User: How can an antibody grip a site that mixes hydrogen-bonding groups and charges with exposed aromatic rings? My target is a helix-turn-helix transcriptional regulator from Hyphomicrobiales.

Target: MGKFETSRGPEEITDLSLRERECLLWVARGKSSWDIGVILGISENTVNFHMKNVMRKLNVSSRTVAAMKAVESRIIEL

Starting Fv: VH: QVQLVQSGAEVKKPGASVKVSCKAFGYTFLGLDIHWVRQAPGQGLEWVGWINPYSGRANYAQKFQGRVTMTRDTSISTAYMELSRLRSDDTAVYYCARIGDDSPAFAIWGQGTMVTVSS VL: DIQMTQSPSSVSASVGDRVTIACRASESIDKELNWYQQRPGKAPQLLIYAASNLQSGVPSRFSGSGSGTDFTLTINSLQPEDFATYYCQQDFGQRRTFGGGTKLEIK

Expert: It needs both polar partners and nonpolar packing. Numbering each chain sequentially, heavy D33 starts out hydrogen-bonded to target S43 and N45, heavy P104 rests on target F49, and light F92 lies against target L18 and R19. All structures and binding effects here are computed, not measured.

User: Is heavy S103E + light Q94T bad news for binding?

Expert: Yes, very bad, by prediction. In the starting design, our baseline, heavy S103 grazes target F49 and light Q94 rests against target G41. The variant has no reliable pose, so neither mutation can be singled out.

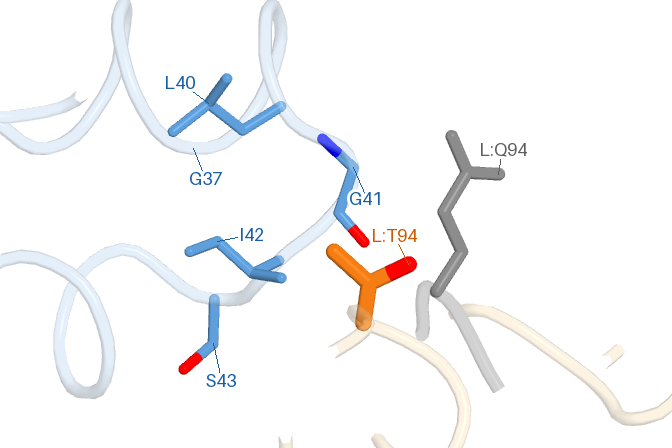
Light Q94T overlaid on the baseline pose near target L40, G41 and I42, with the old side chain gray, the new orange and target residues blue. Throughout, dashed lines are the polar contacts of just the one model drawn; only those that persist from model to model count as bonds in the text.

User: Would heavy S55Y + light Q94L make binding worse or better?

Expert: Far worse, as modelled. Heavy S55 originally sits against target W34. Tyrosine might crowd it, or leucine might suit target G41 poorly, but the variant's placement is too uncertain to tell.

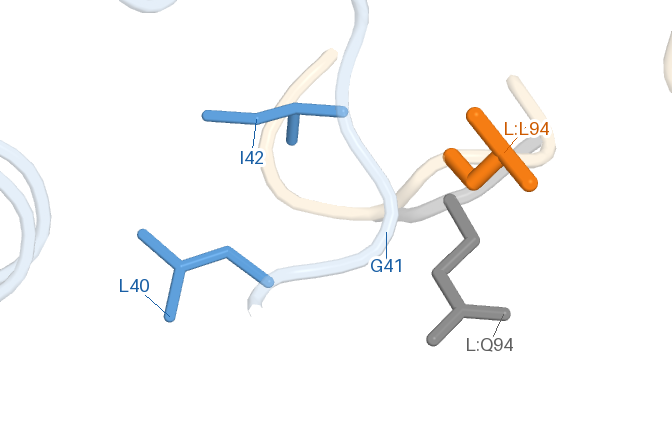
Light Q94L beside target L40, G41 and I42.

User: Is heavy L32M + light Q94Y worse at binding than the baseline?

Expert: Yes, it is predicted to be much worse. Heavy L32 only brushes target N45, while the light mutation puts a bulky ring where glutamine meets target G41. No dependable new contacts explain the loss.

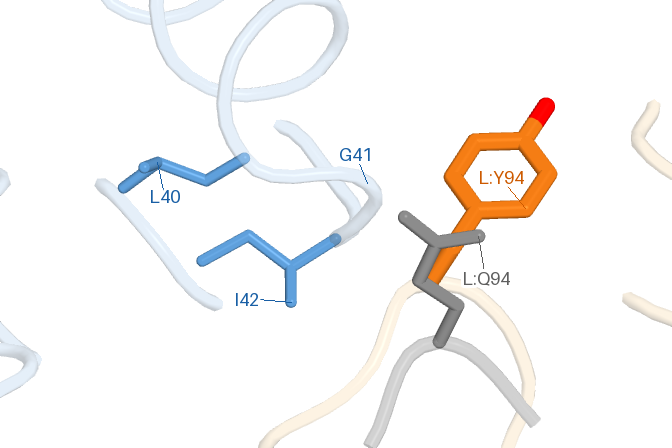
Light Q94Y beside target L40, G41 and I42.

User: Does heavy D102Y bind less well than the baseline?

Expert: Yes, computed binding falls. The aspartate skims target F49, and although tyrosine could in principle pack against that ring, no trustworthy pose supports this.

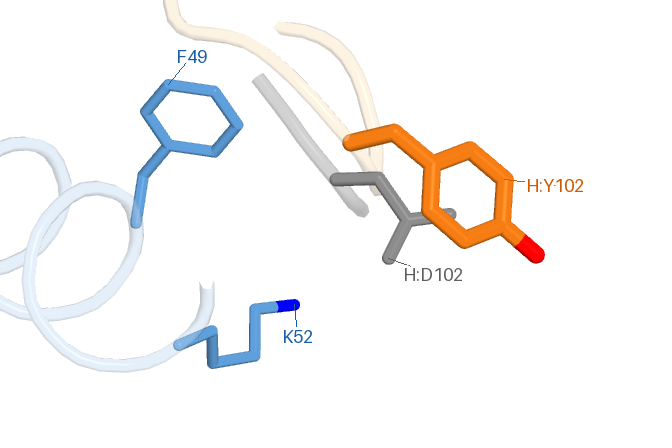
Heavy D102Y near target F49 and K52.

User: Does heavy Y54Q improve or worsen binding?

Expert: It improves predicted binding and joins the baseline. Neither the tyrosine nor the more flexible glutamine touches the target consistently, so contacts don't explain the gain.

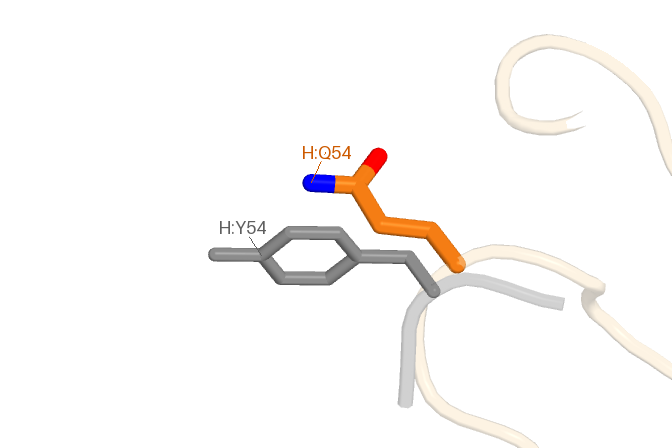
Heavy Y54Q, with no target residue close enough to draw.

User: What happens to binding with heavy G31E?

Expert: It likely goes down. Glycine and glutamate both merely brush target N45, so the added charge finds no evident partner.

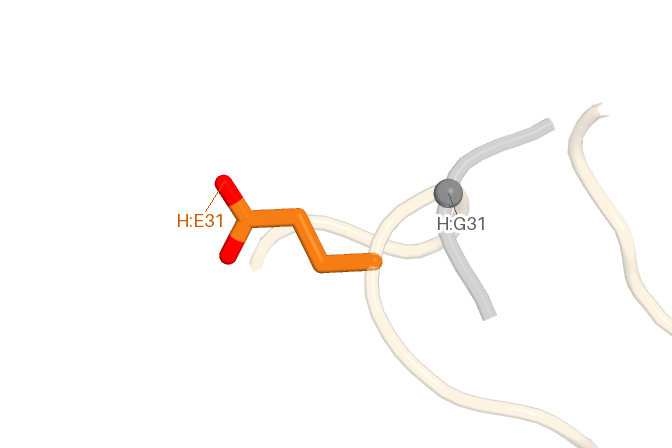
Heavy G31E, with no target residue within drawing range.

User: Is heavy L32F + heavy D102S bad news?

Expert: Yes, the predicted loss is large. In this baseline, heavy L32 grazes target N45 and heavy D102 forms a salt bridge with target K52. Removing that charge may hurt, but the pose is unresolved and phenylalanine could also contribute.

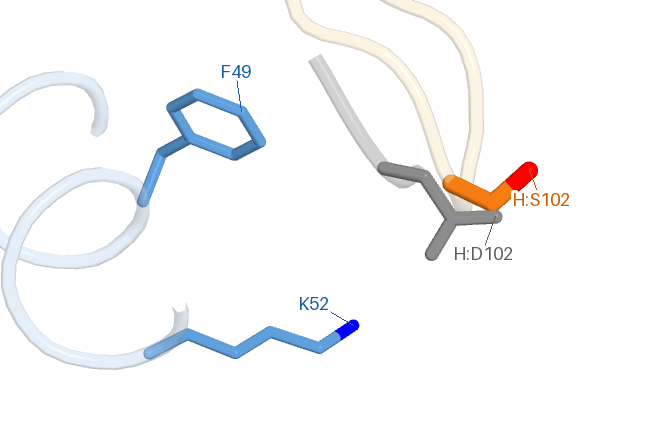
Heavy D102S overlaid on the baseline pose near target F49 and K52.

User: Would light Q94L + light R96V make binding worse or better?

Expert: Much worse, by computation. Light Q94 hydrogen-bonds to the backbone of target L40 and rests on target G41, while light R96 skims target T46. Neither replacement side chain can hydrogen-bond, a possible cost, though the variant cannot be placed reliably.

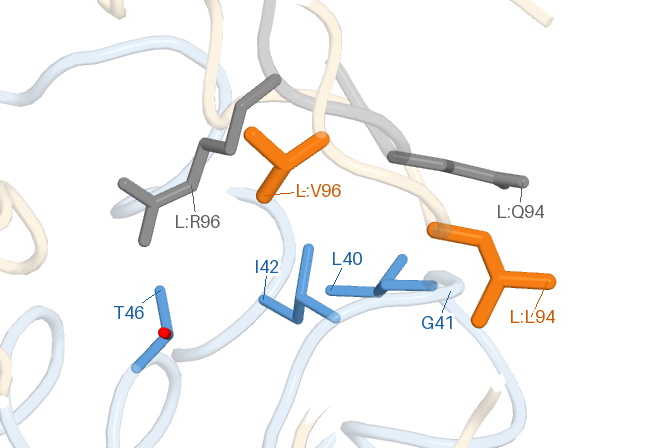
Light Q94L + light R96V near target L40, G41, I42 and T46.

User: Is heavy N52S worse than the baseline?

Expert: No, their predicted binding is comparable. Asparagine lightly touches target S43, E44 and N45. Serine hydrogen-bonds to target E44, which also gains a salt bridge from heavy R57. These contacts bring no clear benefit, so the baseline stays.

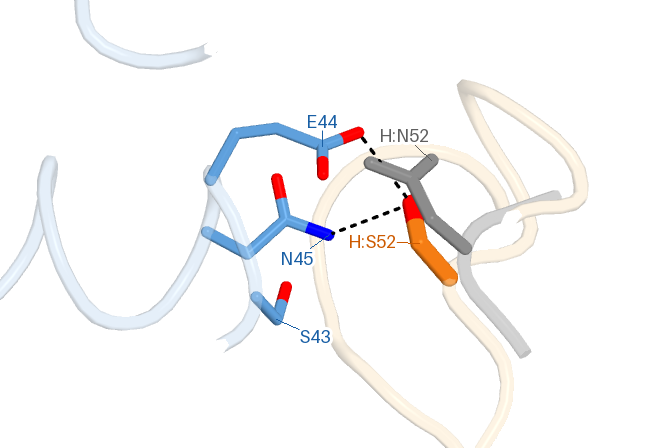
Heavy N52S beside target S43, E44 and N45.

User: Does heavy L30T + light Q94T bind less well?

Expert: No, it is expected to bind better, and both mutations are kept. Heavy position 30 has no steady target contact either way. Light T94 still meets target G41 but loses the bond to target L40, while heavy I99 replaces heavy S103 in packing against target F49. Credit cannot be divided, but light Q94T is evidently acceptable in this combination.

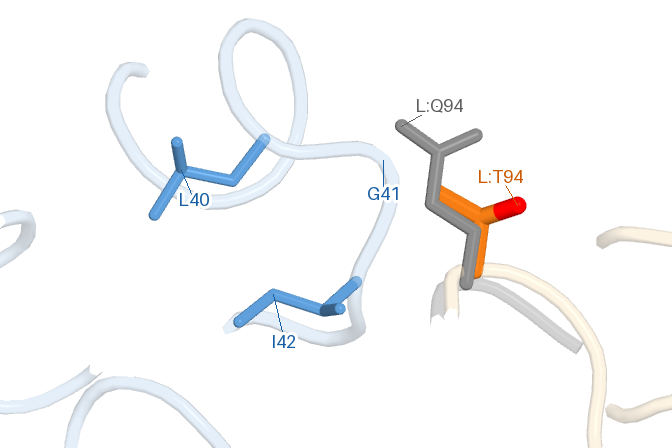
Light Q94T beside target L40, G41 and I42.

User: On this baseline, does heavy G31E improve or worsen binding?

Expert: It worsens modelled binding. Contact with target N45 is marginal before and after, leaving the cause unclear.

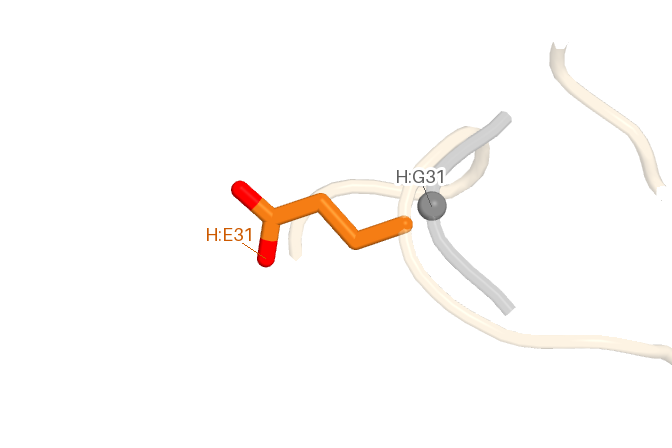
Heavy G31E, with no target residue near enough to show.

User: What happens with heavy G31N + heavy S103F?

Expert: Predicted binding drops sharply. Heavy position 31 goes from grazing target N45 to making a backbone hydrogen bond with it, and heavy F103, like the serine, hardly reaches target F49. These contacts don't account for the drop.

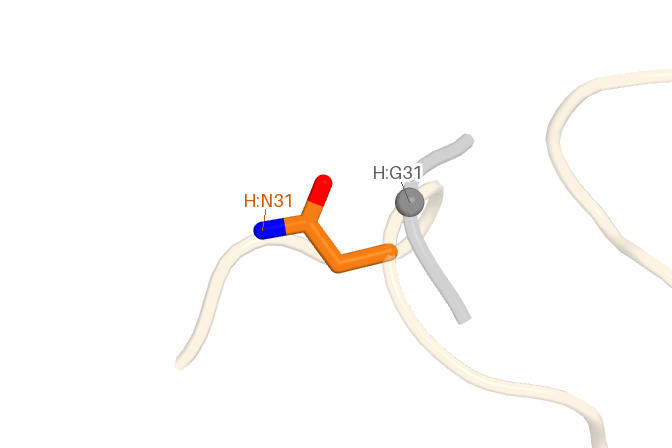
Heavy G31N, with no target residue close enough to draw.

User: Is heavy P104D + light T94R bad news?

Expert: Yes, computed binding weakens. Heavy P104 lies against target F49, whereas aspartate instead touches and hydrogen-bonds to target T46. Light R94 keeps the contact with target G41. Trading nonpolar packing for a polar bond may be unfavorable, though arginine could share the blame.

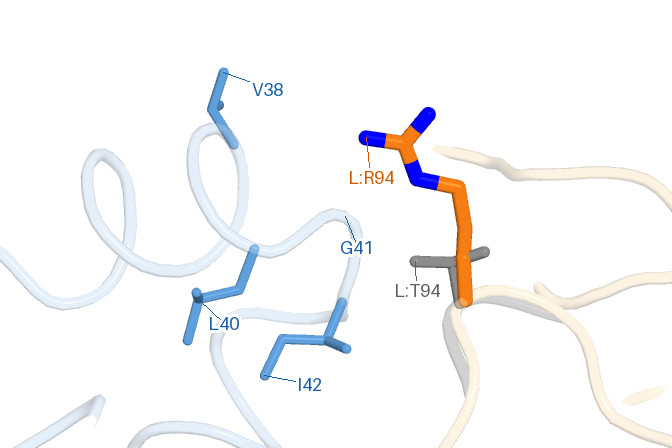
Light T94R near target V38, L40, G41 and I42.

User: Would heavy S55T + heavy G100P make binding worse or better?

Expert: Far worse, in the prediction. Heavy S55 has no steady target contact in this baseline, and heavy G100 just brushes target F49. Proline may distort the CDR-H3 loop, but without a credible pose that remains a guess.

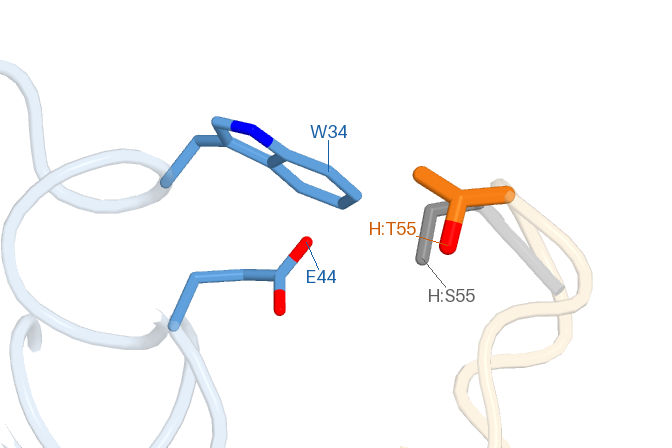
Heavy S55T overlaid on the baseline pose near target W34 and E44.

User: Is heavy N52S + heavy I99W worse than the baseline?

Expert: No, it is predicted to be better and becomes the baseline. Heavy I99 packs against target F49, while the broader tryptophan covers target T46 too. Heavy S52 replaces glancing contacts with hydrogen bonds to target E44 and N45.

Nearby, heavy T30 gains a backbone hydrogen bond to target N45, and heavy Q54 settles against target E44. Heavy D33 gains a hydrogen bond to target T46 but loses packing against target N45. Since heavy N52S alone looks neutral on an earlier baseline, tryptophan or the pairing plausibly supplies the gain.

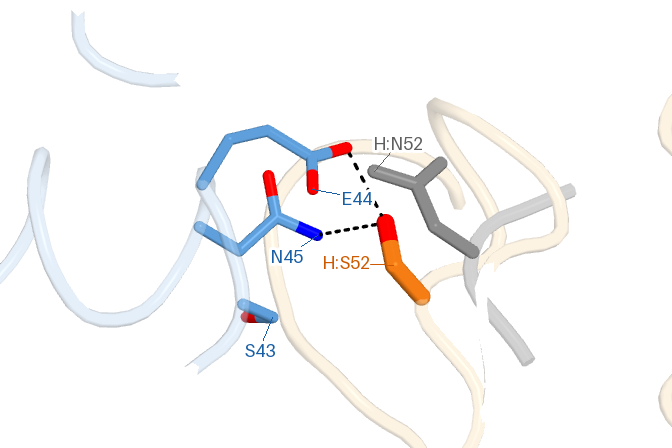
Heavy N52S beside target S43, E44 and N45.

User: Does adding heavy G31E now make it bind less well?

Expert: No, about as well, by prediction, and the baseline stays. Either residue only grazes target N45, but heavy Q54 gains a hydrogen bond to that asparagine, perhaps offsetting a cost of glutamate.

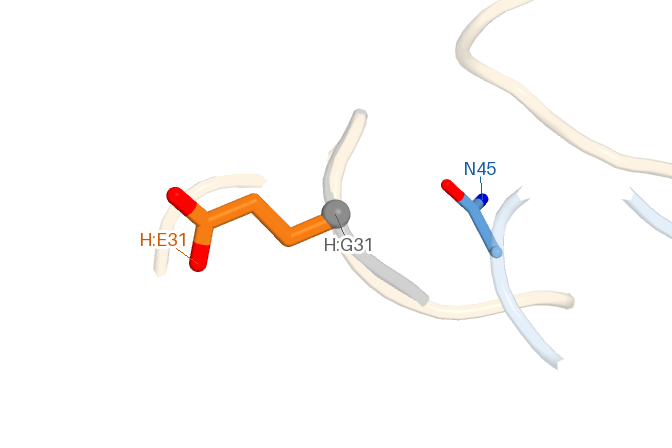
Heavy G31E near target N45.

User: Which design is best overall?

Expert: The one carrying heavy L30T + heavy N52S + heavy Y54Q + heavy I99W + light Q94T. It has a confidently modelled interface and is predicted to bind far better than the start.

Final Fv: VH: QVQLVQSGAEVKKPGASVKVSCKAFGYTFTGLDIHWVRQAPGQGLEWVGWISPQSGRANYAQKFQGRVTMTRDTSISTAYMELSRLRSDDTAVYYCARWGDDSPAFAIWGQGTMVTVSS VL: DIQMTQSPSSVSASVGDRVTIACRASESIDKELNWYQQRPGKAPQLLIYAASNLQSGVPSRFSGSGSGTDFTLTINSLQPEDFATYYCQQDFGTRRTFGGGTKLEIK

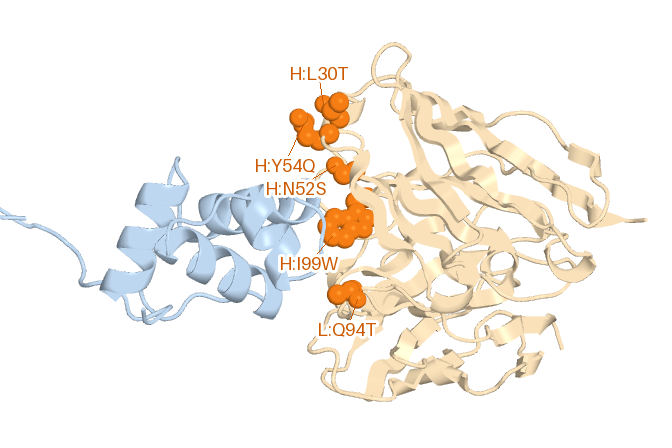
The whole final complex, with the target pale blue, the binder pale orange and side chains that differ from the start as orange spheres.

User: What does this target want from a binder?

Expert: The predictions favor short polar side chains facing target S43 through T46. Heavy D33, S52 and S55 supply hydrogen bonds there, supported by heavy T30 and Q54.

Around that polar center, they favor packing by rings: heavy W99 and P104 against target F49, heavy W50 against target I42 and S43, and light F92 against target L18. Heavy R57 lies along target W34 and bonds to the backbone of target I42, light D30 bonds to the backbone of target L18, and compact light T94 meets target G41. Several of these positions are never varied, so their roles rest on modelled contacts alone.

The predictions disfavor tyrosine at heavy 54 or 102 and give no reason to replace heavy G31. More tentatively, since the evidence comes from paired mutations, they discourage replacing heavy L32, G100, S103 or P104, enlarging heavy S55, or putting leucine, tyrosine or arginine at light 94. An extra hydrogen bond alone is no assurance of better predicted binding.